# Changes to a nanobody against a Cyclobacteriaceae phage protein

Target phage protein, possibly a single domain: MISEKELKELKARLPYGYFKKTIEKSGMSERSVAYFFSGQSYNLDIHAAAIQVADEYEELKAVKLKRKNAVSHG

Starting nanobody (VHH): QVQLQESGGGLVQPGGSLRLSCIASGRTINTFPLGWFRQVPGKERTFVSGINSSGGTTYYVNSVKGRFTISRDRAKNTVYLQMNSLKPEDTAVYYCAAQDGSSPKAYWGQGTQVTVSS

In silico complex, binder last:
Amino acid sequence: MISEKELKELKARLPYGYFKKTIEKSGMSERSVAYFFSGQSYNLDIHAAAIQVADEYEELKAVKLKRKNAVSHG
Amino acid sequence: QVQLQESGGGLVQPGGSLRLSCIASGRTINTFPLGWFRQVPGKERTFVSGINSSGGTTYYVNSVKGRFTISRDRAKNTVYLQMNSLKPEDTAVYYCAAQDGSSPKAYWGQGTQVTVSS
């Protein structure tokens, strides 16, 4: 389903507060989300939600980098 | 229970397009979360795209955003992956998956080969 390596790589992309955000986006219970991130179970909705949380964080970081670069040159 | 069969793979040049289909039989998958995964030989199967159980939200790994579109046809019990602007790094066996919310295991298809090469 999800490998230990893939799970580790996903967790490395996640922002502070990812656990609560994943609950909110997936609509799944706190226990189910905890089991997913511990590698004890797999759930496609939780996996997809976690990827979305990570993607939104990466987008936010990209916006901040562009703003930082613009200020540095301005 | 649920049997999944992928089709639509093939050889395509970079920049080309393919549409993958995944037909379910045995039971309807209309209320299941659905996904596409891919696997390169020697590497682990990785997530590509998903659609949640209600069908209202779609998800994509960053490397395919803007190029791939997941969709479903509830009448045909089928999920699709439209793949545009294909790149050599998209070369893989593509698997569809459906997960009954009452089961810890997902149903998987047998996979369809996609090869992107000049």
């Amino acid at each position: 389903m999800i490998s230990e390596k893939e799970l580790k790589e996903l967790k490395a992309r996640l922002p502070y507060g990812y656990f609560k955000k994943t609950i909110e986006k997936s609509g799944m219970s706190e226990r189910s989300v905890a089991y997913f991130f511990s590698g004890q179970s797999y759930n496609l909705d939780i996996h997809a939600a976690a990827i979305q949380v990570a993607d939104e964080y990466e987008e936010l970081k990209a916006v901040k980098l562009k703003r930082k670069n613009a200020v540095s040159h301005g | 229970q649920v049997q999944l069969q992928e089709s639509g793979g093939g050889l395509v040049q970079p920049g080309g397009s393919l549409r993958l289909s995944c037909i379910a039989s045995g039971r309807t998958i209309n209320t299941f979360p659905l996904g596409w995964f891919r696997q390169v030989p020697g590497k682990e199967r990785t997530f590509v795209s998903g659609i949640n159980s209600s069908g209202g939200t779609t998800y994509y790994v960053n490397s395919v955003k803007g190029r791939f579109t997941i969709s479903r046809d509830r009448a045909k019990n089928t999920v699709y992956l439209q793949m545009n602007s294909l790149k050599p790094e998209d070369t893989a066996v593509y698997y569809c998956a459906a997960q009954d919310g009452s089961s810890p295991k997902a149903y998987w298809g047998q996979g369809t080969q996609v090869t992107v090469s000049s």

The site was largely helical, taking in target Leu44, Asp45, His47, Ala48, Ile51, Gln52, Asp55 and Glu59, with loop residues Tyr42 and Asn43 and the N-terminus alongside. The nanobody met it through both its framework and its CDR loops. Numbering is sequential along each chain, not an antibody scheme.

All structures and effects on binding came from a prediction model, so they are presumably sensible estimates, not measurements. Each round changed the running best, initially the starting nanobody.

## Round 1: Leu34 to Tyr, Ser53 to Asn, Ala97 to Gly

Leu34 (CDR1) and Ala97 (CDR3) grazed target Leu44, while Ser53 (CDR2) shared a backbone hydrogen bond with target Asp45. The variant was inferior by the score and was dropped. It could not be placed reliably on the target, and no single change could be blamed.

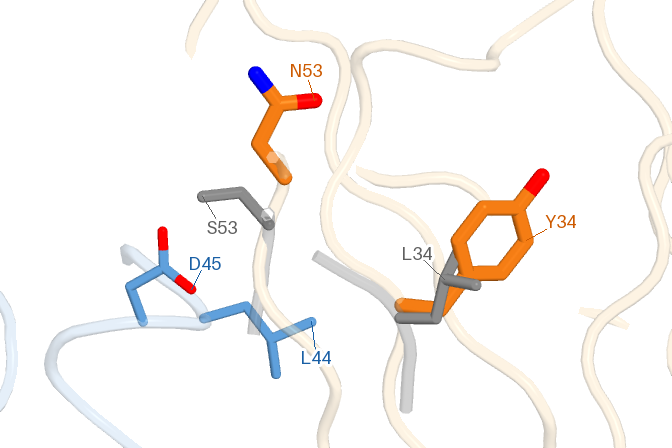
Ser53 to Asn and Leu34 to Tyr are shown beside target Leu44 and Asp45, with old side chains gray, new ones orange and target residues blue. The close-ups each come from a single predicted structure, whose polar contacts are dashed; the text counts only contacts that most of the models share.

## Round 2: Gly35 to Thr, Tyr59 to Phe, Gln99 to Arg

Gly35 (CDR1) brushed target Leu44, and Tyr59 (CDR2) rested against target Ala48 and Gln52. Gln99 (CDR3) hydrogen-bonded to the backbone of target Tyr42 and Leu44. By the score, this combination was inferior. Its binding mode was uncertain, possibly because the longer, charged arginine could not reproduce those bonds.

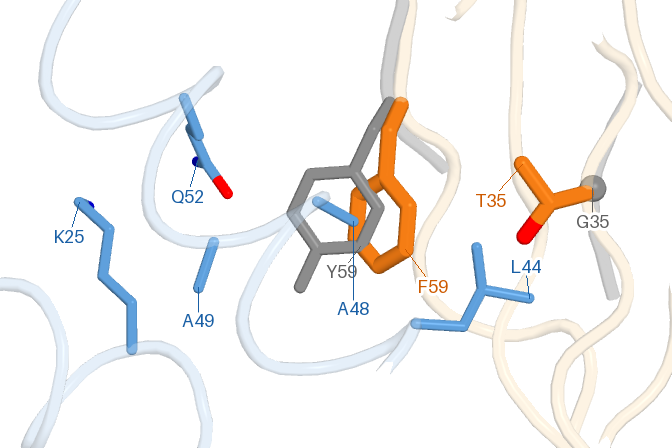
Tyr59 to Phe and Gly35 to Thr are overlaid on the earlier pose, with target Lys25, Leu44, Ala48, Ala49 and Gln52.

## Round 3: Gln99 to His

Besides its hydrogen bonds, Gln99 lay against target Asn43 and Leu44. Histidine proved inferior by the score and gave no dependable complex. Its ring can form hydrogen bonds, but probably lacked the reach and geometry of glutamine's amide.

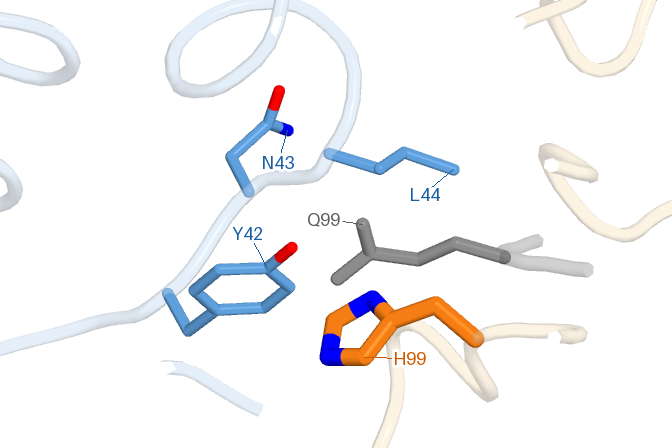
Gln99 to His appears with target Tyr42, Asn43 and Leu44.

## Round 4: Gln99 to Thr

A small polar residue replaced the glutamine that bonded to the target backbone. The result was inferior by the score, with no settled placement. Threonine's hydroxyl was probably too close to its own main chain to span the gap.

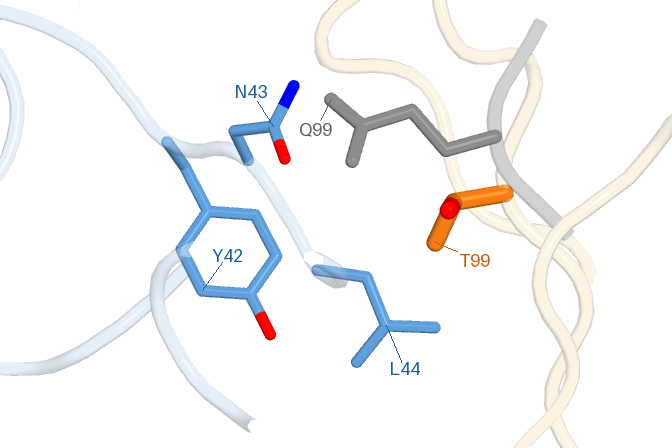
Gln99 to Thr appears with target Tyr42, Asn43 and Leu44.

## Round 5: Ser53 to Tyr

Ser53 had a backbone hydrogen bond with target Asp45. Tyrosine left the score about level, and the running best stood. Tyr53 only skimmed that aspartate, and framework Phe37 lost its contact with target Leu44, suggesting that neither original interaction was essential.

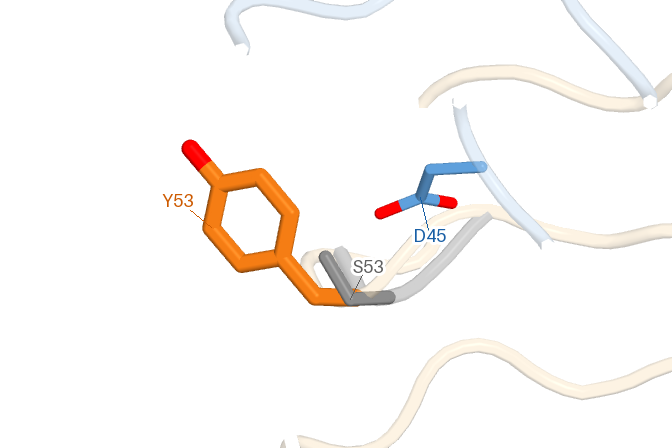
Ser53 to Tyr is drawn beside target Asp45.

## Round 6: Gln99 to Ile

A hydrophobic side chain replaced the amide that bonded to target Tyr42 and Leu44. Isoleucine was inferior by the score, and the complex became uncertain. Its side chain cannot form hydrogen bonds, and nonpolar contact apparently was no substitute.

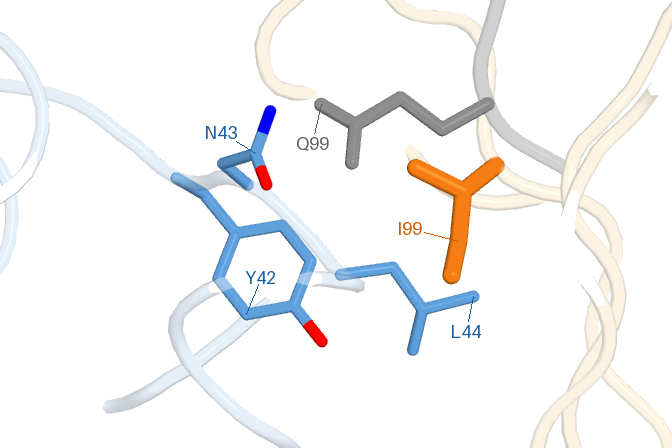
Gln99 to Ile appears with target Tyr42, Asn43 and Leu44.

## Round 7: Pro33 to Trp

Pro33 in CDR1 sat against target Leu44 and Asp45. By the score, tryptophan was inferior. No reliable arrangement emerged, perhaps because the indole was too bulky for the space that proline had filled.

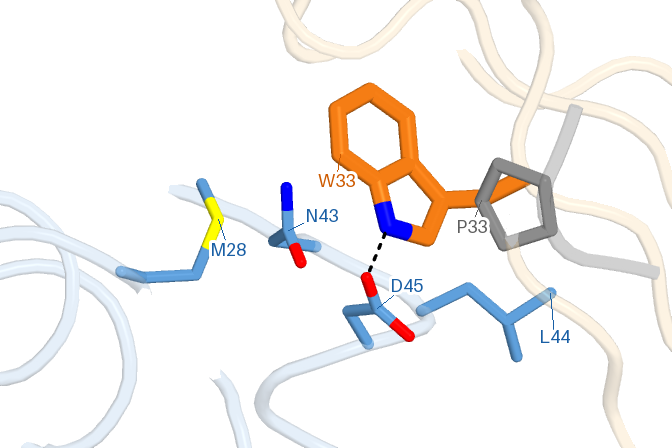
Pro33 to Trp is shown with target Met28, Asn43, Leu44 and Asp45.

## Round 8: Gly101 to Pro

Gly101 in CDR3 had no lasting contact with the target. The variant was comparable by the score and was not kept. Pro101 also stayed clear, but framework Asn62 gained hydrogen bonds with target Asp55 and Glu59. Binder Phe37 and Gln99 stopped nestling against target Leu44, and Phe37 met target His47 instead. These gains and losses may have cancelled.

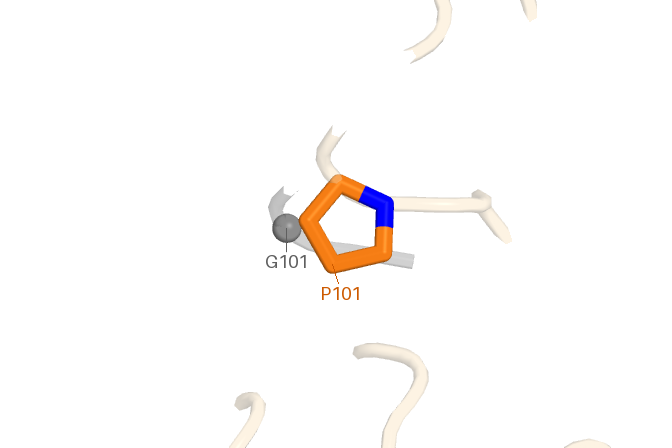
Gly101 to Pro is shown with no target residue near enough to draw.

## Round 9: Pro33 to Tyr, Tyr59 to Met, Pro104 to Trp

Pro33 contacted target Leu44 and Asp45, Tyr59 covered target Ala48 and Gln52, and Pro104 (CDR3) grazed target Tyr42. Together the changes were inferior by the score and left the placement unclear. Crowding at position 33 would fit round 7, but was not isolated here.

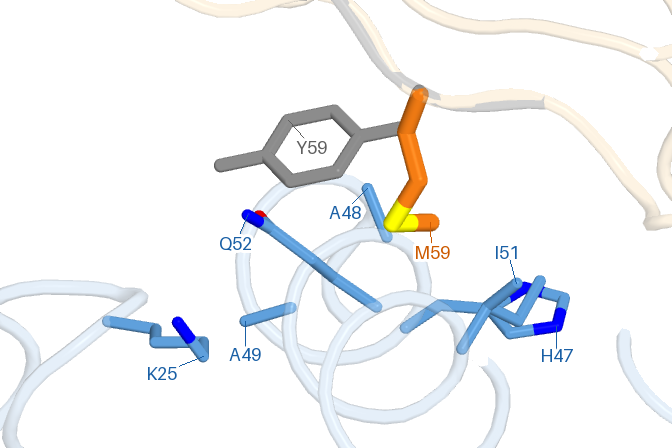
Tyr59 to Met is overlaid on the earlier pose, with target Lys25, His47, Ala48, Ala49, Ile51 and Gln52.

## Round 10: Leu34 to Glu, Asn52 to Asp, Tyr59 to Arg

Leu34 and Asn52 (CDR2) lightly touched target Leu44 and Asp45, respectively, while Tyr59 lay on target Ala48 and Gln52. This charged set was inferior by the score and yielded no trustworthy complex. Repulsion between binder Asp52 and target Asp45 was one possible cause.

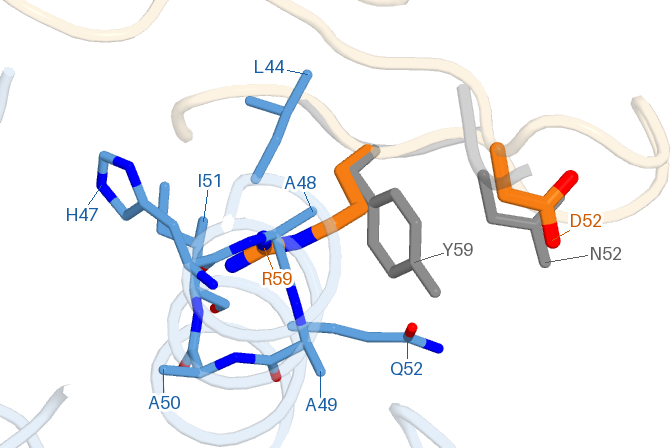
Tyr59 to Arg and Asn52 to Asp are overlaid on the earlier pose, with target Leu44 and His47 through Gln52.

## Round 11: Ser54 to Asn

Ser54 in CDR2 made no consistent contact with the target. Asparagine was superior by the score, and the variant became the running best. Asn54 made none either, so the contacts did not explain the gain.

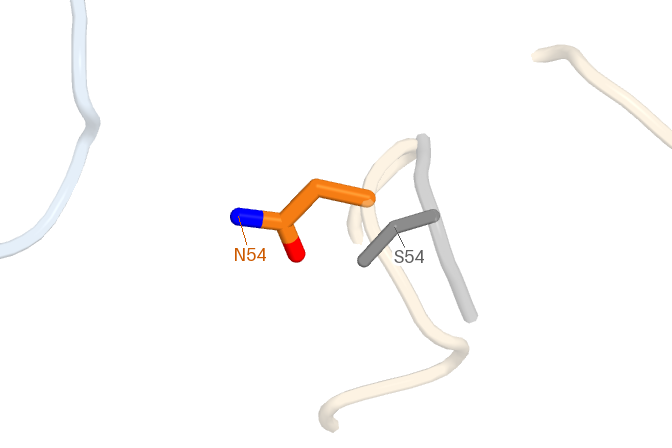
Ser54 to Asn is shown with no target residue within drawing range.

## Round 12: Leu34 to Pro, Gly35 to Ser, Tyr59 to Phe

Leu34 and Gly35 brushed target Leu44, and Tyr59 leaned on target Ala48 and Gln52. The score marked this variant as far inferior, and its binding mode was unresolved. Proline may have distorted the binder's backbone, although the added serine or the lost tyrosine hydroxyl could also have mattered.

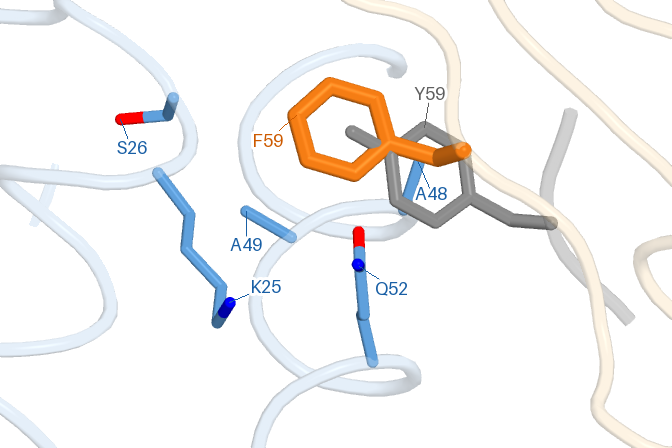
Tyr59 to Phe appears with target Lys25, Ser26, Ala48, Ala49 and Gln52.

## Round 13: Thr31 to Asp, Pro33 to Asn, Asn52 to Leu

Thr31 (CDR1) had no stable target contact, Pro33 met target Leu44 and Asp45, and Asn52 skimmed that aspartate. The design came out inferior by the score and could not be positioned with confidence. Polarity may have been mismatched, with an amide beside the target's leucine and a leucine beside its aspartate.

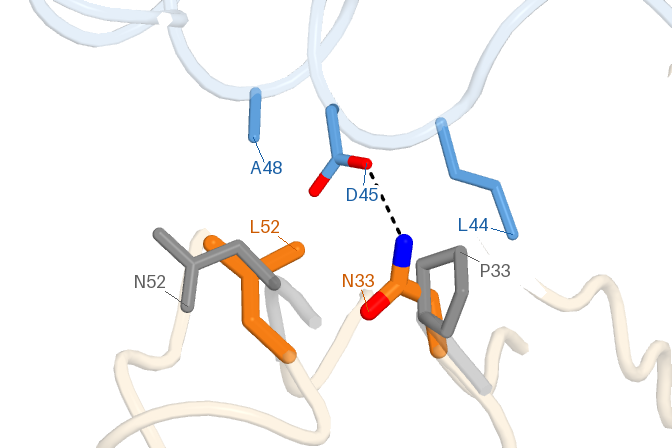
Pro33 to Asn and Asn52 to Leu appear with target Leu44, Asp45 and Ala48.

## Round 14: Pro104 to Gly

Pro104 made only glancing contact with target Tyr42. By the score, glycine was superior, and it joined Asn54 in the running best. Gly104 had no persistent target contact, so the benefit may have been indirect, such as a more flexible CDR3.

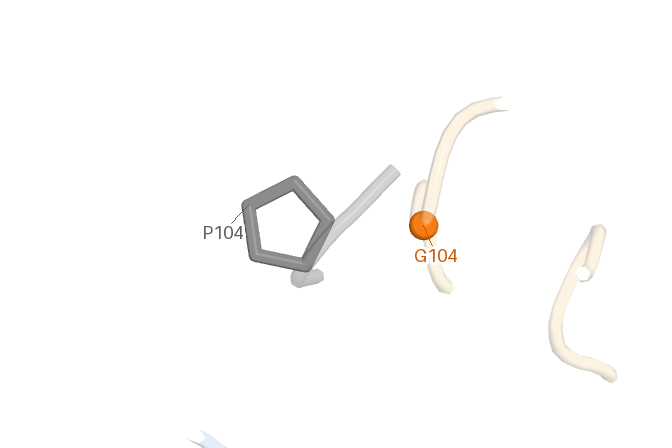
Pro104 to Gly is shown with no target residue near enough to draw.

## Round 15: Leu34 to Ala

Leu34, which grazed target Leu44, was shortened to alanine. The variant was far inferior by the score and was set aside. Ala34 kept the same faint contact, leaving the drop unexplained at the interface. This position usually faces a nanobody's core, so alanine may have supported CDR1 poorly in this particular sequence.

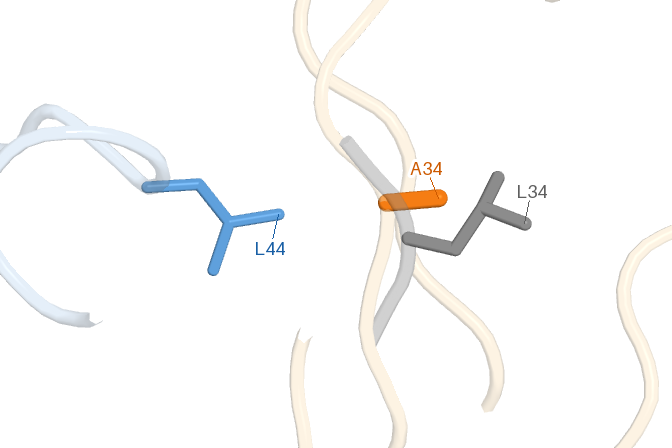
Leu34 to Ala is drawn beside target Leu44.

## Round 16: Pro33 to Ser, Leu34 to Ala, Ala106 to Leu

Pro33 lay against target Leu44 and Asp45, Leu34 brushed target Leu44, and Ala106 (CDR3) had no regular target contact. The combination was superior by the score, and all three changes entered the running best.

Leu106 now rested against target Met1 and Tyr42, whose nonpolar surfaces suit leucine, while Ser33 and Ala34 touched the target only lightly. The nanobody shifted: Tyr59 gained a hydrogen bond to the backbone of target Lys25, and framework Phe47 reached target Ala48. Binder Phe37 left target Leu44, binder Thr46 and Phe47 lost their interactions with target Glu6, and binder Glu44 came close to that like charge.

The new contacts may have outweighed the cost of Ala34, or Ser33 may have removed that cost by relaxing the loop. No variant separated these explanations.

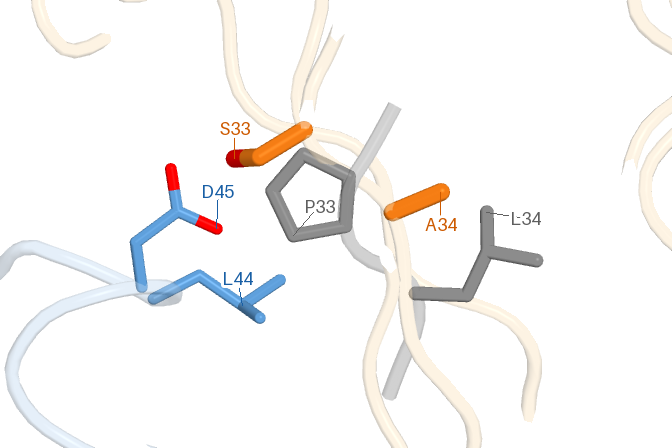
Pro33 to Ser and Leu34 to Ala appear with target Leu44 and Asp45.

## Round 17: Asn52 to Trp, Tyr59 to Thr, Gln99 to Val

Asn52 grazed target Asp45, and Tyr59 bonded to target Lys25 while covering target Ala48 and Ala49. Gln99 still bonded to target Tyr42 and Leu44. By the score, the variant was far inferior, and it was discarded. It had no dependable placement, plausibly because the shorter Thr59 and Val99 could not maintain the bonds to the target backbone.

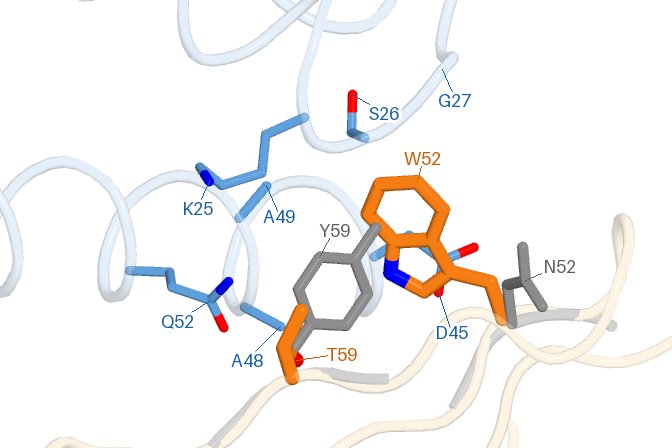
Tyr59 to Thr and Asn52 to Trp are overlaid on the earlier pose, with target residues including Lys25, Asp45, Ala48, Ala49 and Gln52.

## The final design

The overall best came from round 16: QVQLQESGGGLVQPGGSLRLSCIASGRTINTFSAGWFRQVPGKERTFVSGINSNGGTTYYVNSVKGRFTISRDRAKNTVYLQMNSLKPEDTAVYYCAAQDGSSGKLYWGQGTQVTVSS

It carried Pro33 to Ser, Leu34 to Ala, Ser54 to Asn, Pro104 to Gly and Ala106 to Leu. By the score it was far superior to the start, and its interface was predicted with confidence.

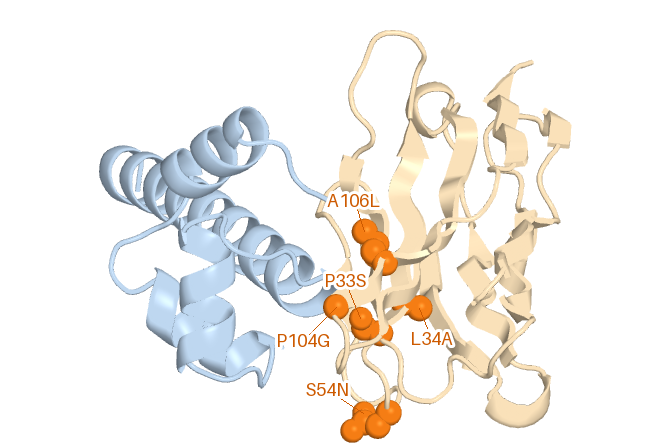
The final complex is shown with the target pale blue, the binder pale orange and side chains that differ from the start as orange spheres.

## What this target wants from a binder

The predictions favored glutamine at binder position 99, hydrogen-bonded to the backbone of target Tyr42 and Leu44. They also favored aromatic side chains over the target's helical surface: Phe47 on target Ala48 and Ile51, and Tyr59 on target Ala48 and Ala49, with a bond to the backbone of target Lys25. Phe47 was never changed, however, and Tyr59 never alone. Binder Tyr60 and Asn62 added backbone hydrogen bonds with target Gln52 and Asp55, and hydrophobic Leu106 covered target Met1 and Tyr42. Away from direct contact, Asn54 and Gly104 were preferred in the binder.

The predictions argued against replacing Gln99, putting large aromatics at position 33, or shortening Leu34 on its own. Extra negative charge near target Asp45 was also suspect, though it was tried only alongside other changes.